An exposed methionine marks the centre of this site, on a loop where a helix ends, with alanines on the helix side and a cysteine right after it. The target is a thioredoxin-like fold domain-containing protein from Actinomycetota, and the binder is a nanobody. Structures and outcomes alike are computed by a model; no assay stands behind any of them.

Target sequence: MWKGDWTVQHLKVFVKQDCQKCPAAKEVASRFPATEIYDVEQADGLAEAAYYSVMCTPSIVVVDEGGSEVFAWRCSVPTPGDISEHIN

Starting nanobody sequence: QVQLQESGGGLVQAGGSLRLSCAASGITISGAWVAWYRQTPGKQRERIAIIIWGDVKFYVDSVKGRFTISRDDAKNTMYLQMNSLIPEDTAVYYCNLLALEGDRVLDFWGRGTQVTVSS

The predicted pose of the binder on its target:
């Protein structure tokens, strides 16, 4: 899936409603200005999760300008420092 | 040991049909994501169809309406029905299984089966 508006790396955060760790994932990702949040219970969020092979929530995927995955934390919540090391 | 074995490939004339099968052993496909990829020489492997959580299916545009992915959990087998084949569909086709074990994603591949579509 192409997102032609992004000129720098950004975060895709995958969540759902009945998800105990998802608020923490959203809070950590919120410290980075280029962040998109996807609800996997919605059609567009589910399609995005399928594209990036996200089988569980929460997950955070670092994508480049072309939408290619650079790094990911699947089924887990990284620290802000972990994210800083993988995003330019 | 987990093994995926594709079958049903071969030579077919343009406009024809093939049905690929992928039998899994050593793991059940129930609950897994199942997919078909294809690869032409000199290009990266491309995912063309996937079934995720239950029966939700996605296809790339180049095969929509022509290819159908399906699964039969009782036979532990996934399928790709390929209709209205064109020479551009010529590739090695691979089945793929993604399974979640706790917090680990396990990724399994078949050996591939050649499909050749002649004009």
């Amino acid at each position: 899936m192409w997102k032609g508006d992004w000129t720098v790396q950004h975060l895709k955060v995958f969540v759902k409603q009945d998800c105990q760790k998802c608020p923490a994932a959203k809070e950590v990702a919120s410290r980075f200005p280029a962040t998109e949040i996807y609800d996997v219970e919605q059609a567009d969020g589910l399609a995005e999760a399928a594209y990036y092979s996200v089988m569980c929530t929460p997950s955070i995927v670092v994508v480049d300008e072309g939408g290619s995955e650079v790094f990911a934390w699947r089924c887990s919540v990284p620290t802000p420092g972990d994210i800083s090391e993988h995003i330019n | 040991q987990v093994q995926l074995q594709e079958s049903g490939g071969g030579l077919v004339q343009a406009g024809g049909s093939l049905r690929l099968s992928c039998a899994a052993s050593g793991i059940t496909i129930s609950g897994a994501w199942v997919a078909w990829y294809r690869q032409t020489p000199g290009k990266q492997r491309e995912r063309i169809a996937i079934i995720i959580w239950g029966d939700v299916k996605f296809y790339v545009d180049s095969v929509k309406g022509r290819f159908t992915i399906s699964r039969d959990d009782a036979k532990n087998t996934m399928y790709l029905q390929m209709n209205s084949l064109i020479p551009e569909d010529t590739a090695v086709y691979y089945c793929n299984l993604l399974a979640l074990e706790g917090d680990r994603v396990l990724d399994f591949w078949g050996r591939g089966t050649q499909v050749t579509v002649s004009s």

Residues are numbered sequentially along each chain, so nanobody numbers follow no antibody scheme. The methionine is M55 of the target. In the starting design the binder's W33 (CDR1), W53 (CDR2), and L98 and L100 (CDR3) all lie against it. W33 also covers the target's A50, S53 and V54. On the helix side, the binder's I52, V56 and F58, all in CDR2, meet target residues L46, A47 and A50, while framework R47 hydrogen-bonds to the backbone of A50. At the far edge, CDR3 residue D103 rests on the target's C75. The surface is mostly small and greasy, with little charge to pair with. Below, "the parent" is always the best design so far.

## Mutant 1: I52F/D103N

I52, in CDR2, sits against the target's L46 and A50; D103, in CDR3, lies on C75. The mutations put a larger aromatic ring at 52 and remove the negative charge at 103.

Introduce I52F/D103N and what you get is a large predicted decline in binding. The parent stays. The model finds no placement it trusts, so the new contacts cannot be read. The phenylalanine may be too bulky beside the helix, but the pair does not separate the two mutations.

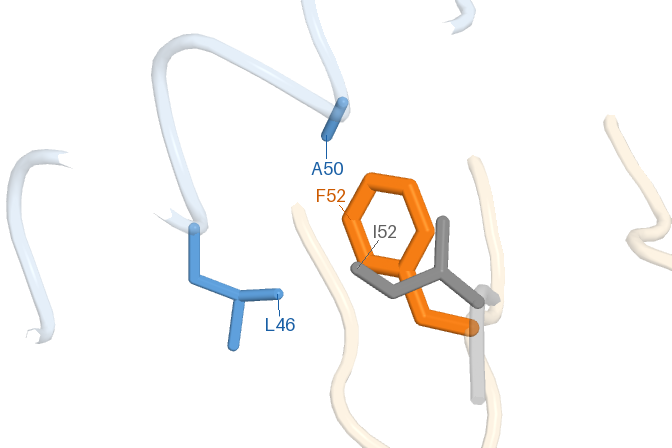
Close-up of I52F laid onto the earlier design's pose, with the old side chain gray, the new one orange and target residues L46 and A50 blue. Only one of the repeated predictions is pictured each time, with dashes for its possible hydrogen bonds; some don't hold up in repeat predictions, and the text doesn't count them.

## Mutant 2: L98Y/D103N

Here D103N returns, now with a change at L98, the CDR3 leucine that lies on the target's M55. Tyrosine brings a larger ring and a hydroxyl.

Per the model, binding after L98Y/D103N, relative to the parent, moves sharply downward, and the parent is kept. Again the pose is too uncertain to give contacts. One possible reason is that a rigid ring suits the space beside M55 less well than leucine does, though D103N may share the blame.

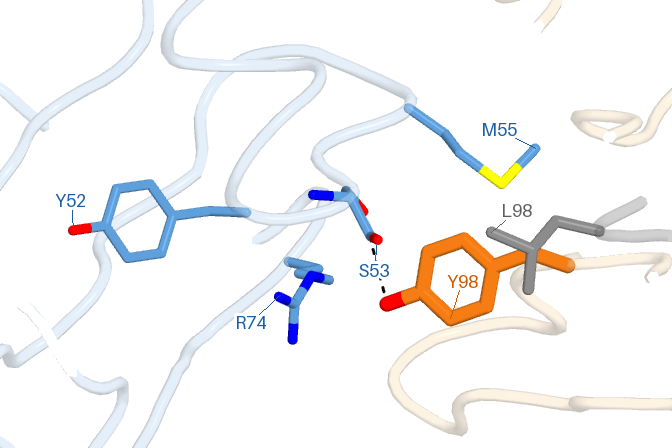
Close-up of L98Y with target residues Y52, S53, M55 and R74.

## Mutant 3: L98Y/V105R

L98Y is tried with D103 left intact. Its partner is V105, a CDR3 residue that only grazes the target's M55 and now becomes a long, positively charged arginine.

For binding to the target, L98Y/V105R is predicted to be strongly detrimental. The parent carries on unchanged. No dependable interface emerges from the model. Arginine's charge probably gains little beside a greasy methionine, but L98Y is present too, and the loss cannot be divided between them.

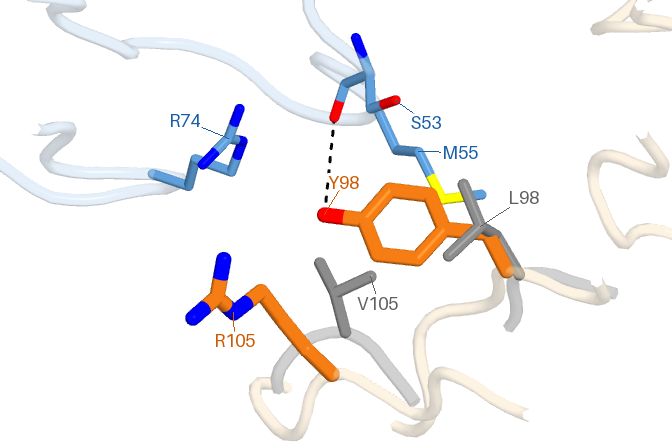
Close-up of L98Y and V105R with target residues S53, M55 and R74.

## Mutant 4: I52E/F58W

Both mutations fall in CDR2. I52 touches the target's L46 and A50, and F58 covers A47 and A50. The first becomes a charged glutamate, the second a larger aromatic, tryptophan.

Introduce I52E/F58W and what you get is a steep predicted decline in binding; the parent remains in place. The modelled pose is not reliable enough to describe. A negative charge facing leucine and alanine is a likely cost, since it gives up water for no visible partner. What F58W adds or removes stays unknown.

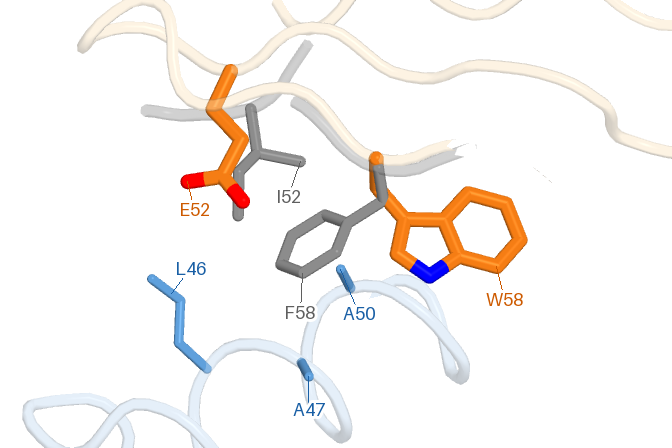
Close-up of I52E and F58W laid onto the earlier design's pose, with target residues L46, A47 and A50.

## Mutant 5: W33D/F58I

W33, in CDR1, has the broadest reach in the parent, touching the target's A50, S53, V54 and M55. It becomes a small, charged aspartate. F58, on A47 and A50, becomes isoleucine, which stays greasy but loses the ring.

Per the model, binding after W33D/F58I, relative to the parent, moves far downward. The parent is retained. The model does not commit to an interface. Swapping a wide aromatic surface for a charge over nonpolar residues plausibly accounts for much of this, although F58I is not tested alone.

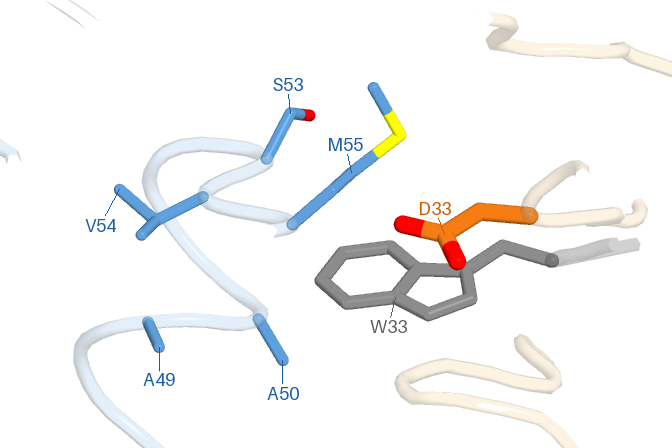
Close-up of W33D with target residues A49, A50, S53, V54 and M55.

## Mutant 6: L98Y/D103S

This mutant again replaces L98, which sits on M55 of the target, with tyrosine. D103, resting on C75, becomes serine, which is smaller and uncharged.

For binding to the target, L98Y/D103S is detrimental in the prediction, though less severely than L98Y/D103N. The parent holds its place. With no trustworthy pose, the contacts do not show why serine costs less than asparagine here. L98Y is common to all three mutants that carry it, which makes it a reasonable suspect.

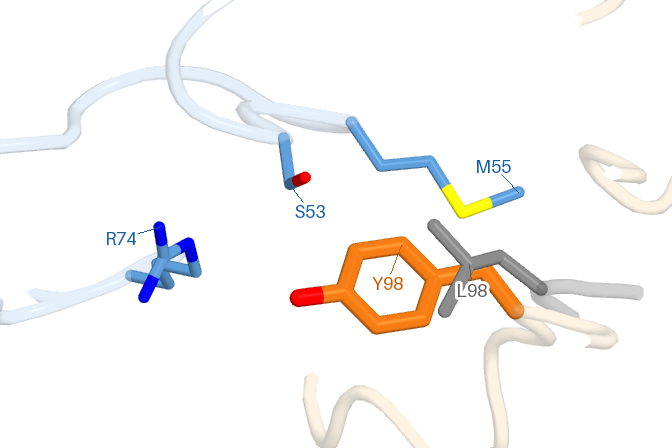
Close-up of L98Y with target residues S53, M55 and R74.

## Mutant 7: I52V/V105T

I52 lies on the target's L46 and A50, and V105 just reaches M55. Valine trims the first side chain slightly; threonine keeps the second about the same size but adds a hydroxyl.

Introduce I52V/V105T and what you get is a predicted improvement in binding. This mutant becomes the new parent. V52 keeps both contacts and T105 still only brushes M55, while W33 gains A49 and F58 gains L46. The slimmer valine may let its neighbours settle closer to the helix, but either mutation could be responsible.

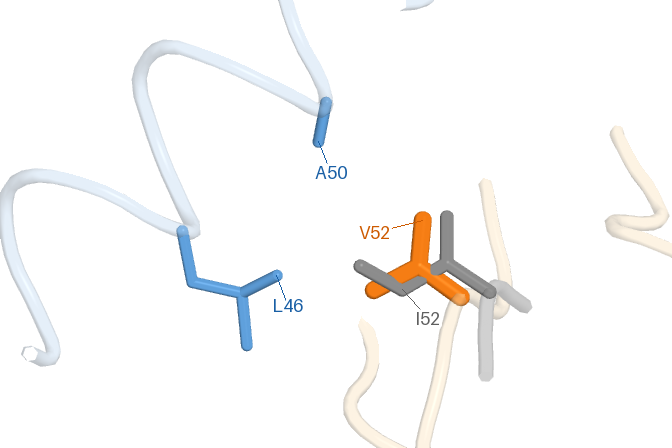
Close-up of I52V with target residues L46 and A50.

## Mutant 8: L98I/L100F

Both mutations are in CDR3. L98 now touches the target's S53 and M55, and L100 lies on M55 and C56. Isoleucine moves the branch of the side chain nearer the backbone; phenylalanine is larger and aromatic.

Per the model, binding after L98I/L100F, relative to the parent, moves strongly downward, so the parent is unchanged. No confident contacts survive to be compared. Both new side chains are still nonpolar, so greasiness alone does not appear to be enough; shape is the likelier issue, at one position or both.

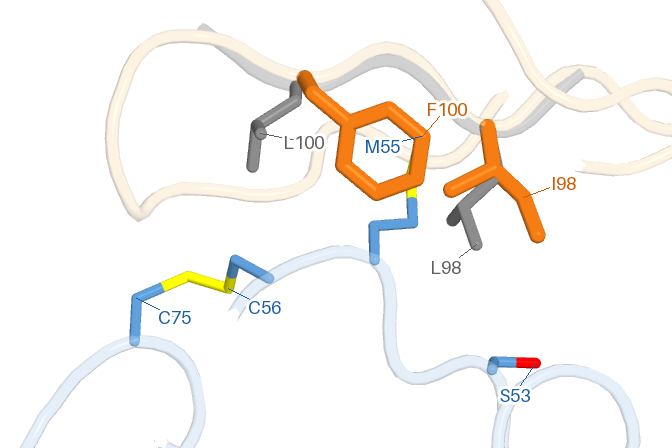
Close-up of L100F and L98I laid onto the earlier design's pose, with target residues S53, M55, C56 and C75.

## Mutant 9: I50K/W53Y

I50, at the start of CDR2, comes only lightly near the target's A50, and W53 covers V40, L46 and M55. Lysine brings a positive charge, and tyrosine offers a smaller ring with a hydroxyl.

For binding to the target, I50K/W53Y is heavily detrimental, the model predicts. The parent goes forward as it is. The interface cannot be resolved with any certainty. A lysine facing alanine has no evident partner, and tyrosine offers less surface than tryptophan; the pair leaves open which matters more.

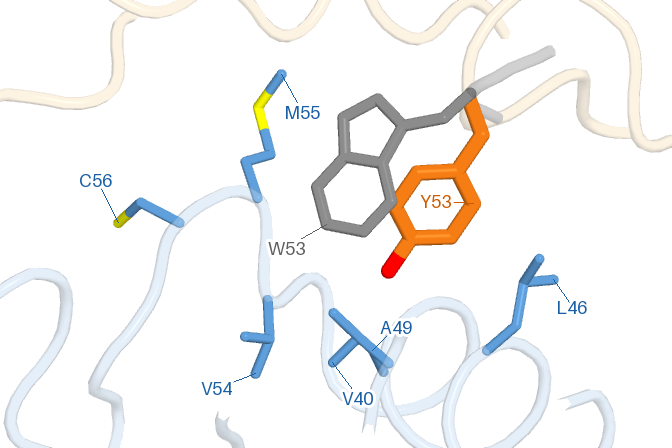
Close-up of W53Y with target residues V40, L46, A49, V54, M55 and C56.

## Mutant 10: A99V/G102N

A99 makes slight contact with the target's M55, and G102 has no lasting contact at all. Both are in CDR3. Valine is a little larger than alanine, and asparagine puts a polar side chain where glycine has none.

Introduce A99V/G102N and what you get is an improvement in predicted binding, and these mutations pass into the parent. V99 still meets M55 only slightly, and N102 stays clear of the target. The contacts therefore do not explain the gain. An effect on the shape of the loop is possible, but it is not shown.

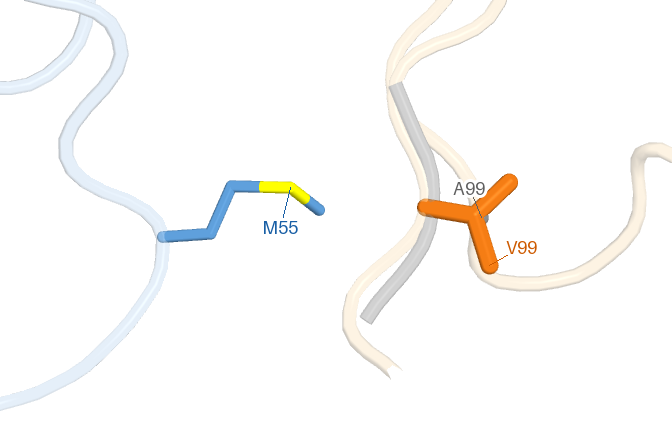
Close-up of A99V with target residue M55.

## Mutant 11: V56T/V99A

V56, in CDR2, rests on the target's L46, and V99 lightly meets M55. Threonine is close to valine in size but more polar; V99A restores the original alanine.

Per the model, binding after V56T/V99A, relative to the parent, moves neither up nor down. The parent is kept. T56 still lies on L46 and A99 still grazes M55, which agrees with the flat result. The similar size of threonine and valine probably helps position 56 tolerate the swap.

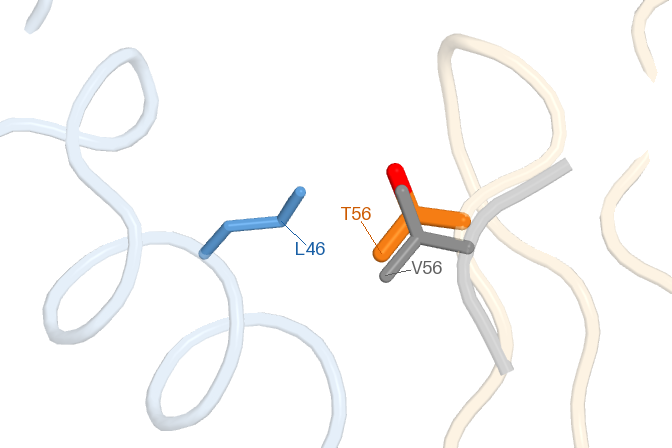
Close-up of V56T with target residue L46.

## Mutant 12: V52G/F58Y

V52 touches the target's L46 and A50; F58 covers L46, A47 and A50. Glycine removes the first side chain altogether, while tyrosine keeps the ring of the second and adds a hydroxyl.

For binding to the target, V52G/F58Y is beneficial by prediction and becomes the parent. The binder shifts on the surface. G52 now barely meets L46, and Y58 lies on A43 and A47. W33 gains V40 and L46 but gives up S53, which L98 also leaves, and R47 hydrogen-bonds to the backbone of A47 instead of A50. The space freed by glycine may permit the shift, though the mutations are not separated.

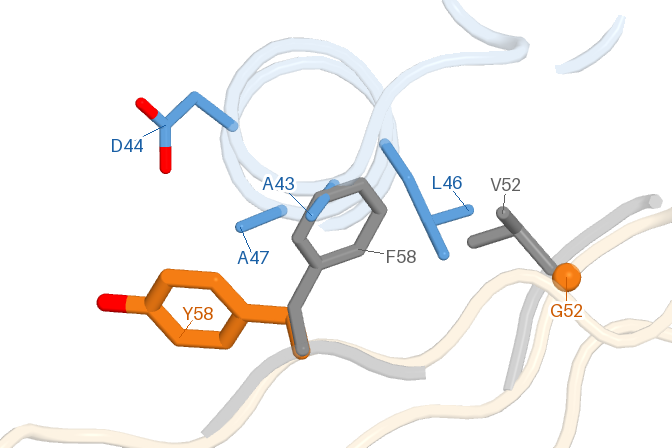
Close-up of F58Y and V52G, the old binder laid onto the new pose, with target residues A43, D44, L46 and A47.

## Mutant 13: G31Y/L98F

G31, in CDR1, just touches the target's M55. L98 now lies on A50 and M55. Both positions receive large aromatic side chains.

Introduce G31Y/L98F and what you get is a marked decline in predicted binding. The parent is untouched. The model offers no pose worth interpreting. Two added rings near the same methionine may simply crowd it, and with both present, neither can be singled out.

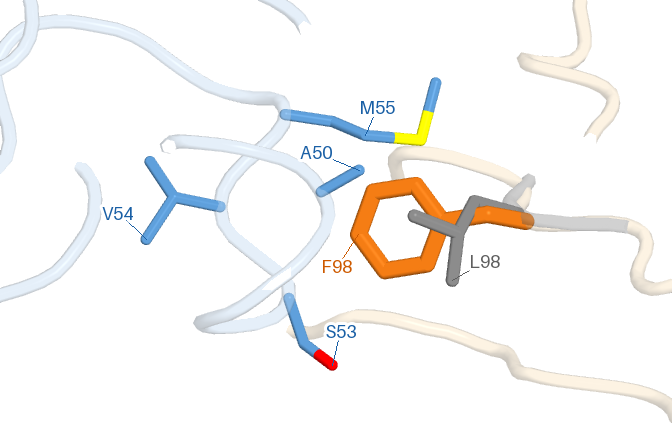
Close-up of L98F laid onto the earlier design's pose, with target residues A50, S53, V54 and M55.

## Mutant 14: V99A/T105V

V99A is tried again, this time with T105V. In the parent's present pose T105 does more than it did at first: its side chain hydrogen-bonds to the backbone of the target's S53 and lies against S53 and M55. Valine cannot make that hydrogen bond.

Per the model, binding after V99A/T105V, relative to the parent, is expected to move neither up nor down, so the parent stands. V105 keeps M55 but loses S53, and A99 still skims M55. The nonpolar contact that remains may be enough to offset the lost hydrogen bond.

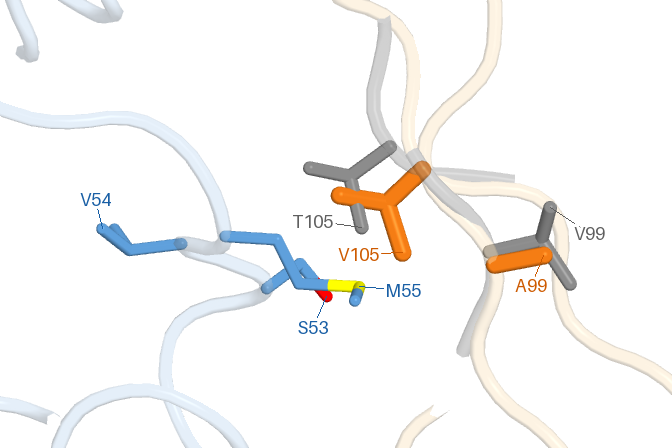
Close-up of T105V and V99A with target residues S53, V54 and M55.

## Mutant 15: I51R/Y58W

I51 sits near the target's L46 with little contact, and Y58 covers A43 and A47. The first becomes a charged arginine, the second a larger tryptophan.

For binding to the target, I51R/Y58W is computed to be detrimental, and the parent is kept. W58 holds both alanines and R51 still only skims L46. I50 gains A50, while V56 loses A43. These small changes hardly explain the decline; a positive charge placed beside leucine is one plausible cost.

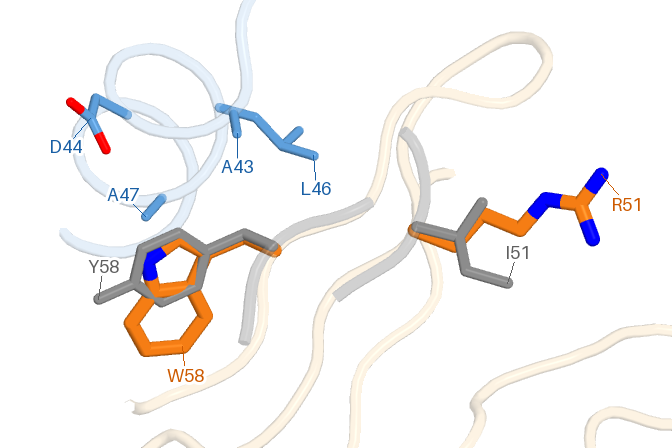
Close-up of Y58W and I51R with target residues A43, D44, L46 and A47.

## Mutant 16: L98M/D107E

L98 lies on the target's A50 and M55, while D107, late in CDR3, has no steady contact. Methionine is unbranched and flexible; glutamate keeps the negative charge on a longer side chain.

Introduce L98M/D107E and what you get is a predicted improvement in binding, and the mutant becomes the parent. M98 keeps A50 and M55 and adds S53, which E107 also lightly meets. Methionine's flexibility may help it follow this uneven surface, although D107E could contribute.

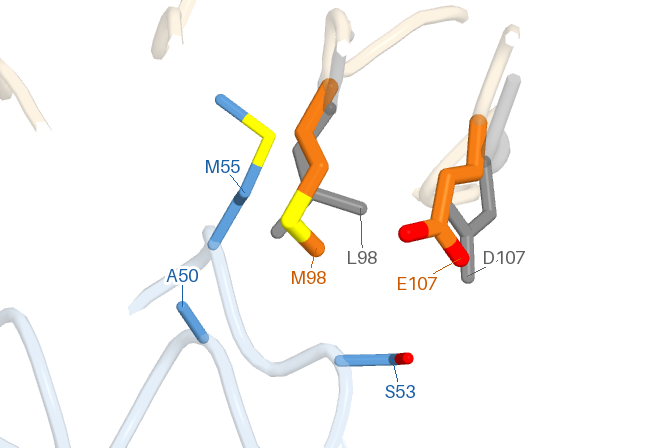
Close-up of L98M and D107E with target residues A50, S53 and M55.

## Mutant 17: I51V/V56H

I51 just brushes the target's L46. V56 now rests on E41, Q42 and A43. Valine is a slight trim at 51; histidine is a larger, polar ring at 56.

Per the model, binding after I51V/V56H, relative to the parent, moves steeply downward. The parent remains. Its contacts cannot be traced in an uncertain pose. Histidine's size may be the problem where the compact valine fits, but I51V is not excluded.

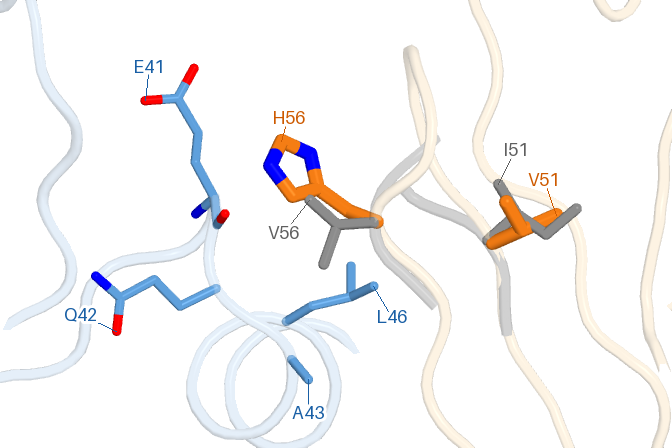
Close-up of V56H and I51V laid onto the earlier design's pose, with target residues E41, Q42, A43 and L46.

## Mutant 18: Y58F/T105I

Y58 covers the target's A43 and A47, and T105 hydrogen-bonds to the backbone of S53 while touching S53 and M55. Both mutations remove a hydroxyl, and isoleucine is also bulkier than threonine.

For binding to the target, Y58F/T105I is predicted to be severely detrimental, and the parent is retained. F58 keeps both alanines. I105 loses the hydrogen bond but reaches V54 as well as S53 and M55, while M98 loses A50 and S53. Since T105V gave up the same bond without a predicted cost alongside V99A, isoleucine's bulk displacing M98 is a more likely reason than the lost bond alone.

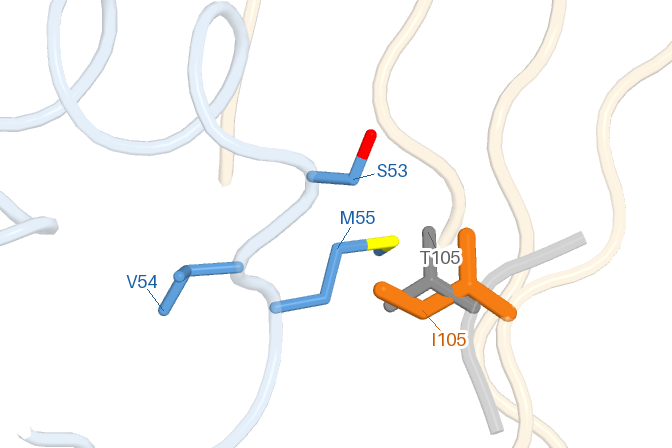
Close-up of T105I with target residues S53, V54 and M55.

## The best design

The best design is the L98M/D107E mutant. Relative to the start it carries I52G, F58Y, L98M, A99V, G102N, V105T and D107E, and its predicted binding is far better.

Final nanobody sequence: QVQLQESGGGLVQAGGSLRLSCAASGITISGAWVAWYRQTPGKQRERIAIIGWGDVKYYVDSVKGRFTISRDDAKNTMYLQMNSLIPEDTAVYYCNLMVLENDRTLEFWGRGTQVTVSS

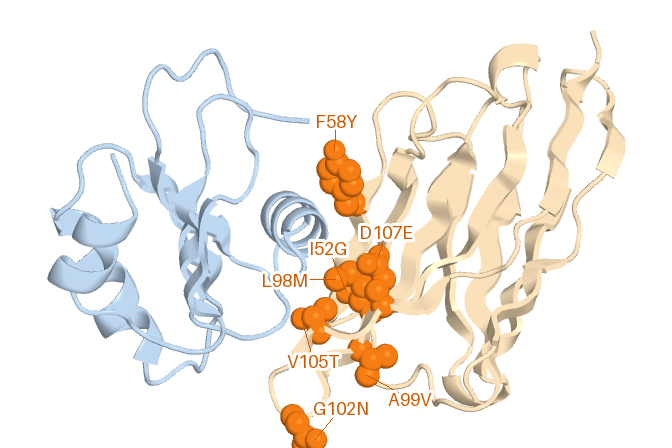
The whole final complex, with the target pale blue, the binder pale orange and the side chains that differ from the start shown as orange spheres.

## What this target wants from a binder

The predictions favor a broad, mostly nonpolar surface centred on the target's M55. In the final model, W33 spans V40, L46, A49, A50, V54 and M55, W53 covers V40 and M55, and L100 lies on M55 and C56. Large aromatics at 33 and 53 and leucine at 100 are the safer choices, though each was replaced only alongside another mutation.

Position 98 favors a flexible, nonpolar side chain. Methionine appears in a gain, while tyrosine, isoleucine and phenylalanine appear only in losses, always with partners. At 52, small is favored: valine and glycine occur in gains, phenylalanine and glutamate in losses. Position 58 favors tyrosine against A43 and A47; tryptophan, isoleucine and a return to phenylalanine all sit in losing pairs.

At 56, a compact side chain is preferred. Valine stays and threonine is tolerated, while histidine comes with a large loss. At 105, threonine can hydrogen-bond to the backbone of S53, yet valine costs nothing visible; arginine and isoleucine are less promising. D103, on C75, is best left alone, since every mutant that changes it declines, again in company. R47, with its hydrogen bond to the backbone of A47, was never varied and is a sensible residue to keep.

What to avoid, on these predictions, is charge facing the greasy helix and loop, and extra bulk where the fit is already close. The gain with A99V/G102N is a reminder that contacts do not account for everything.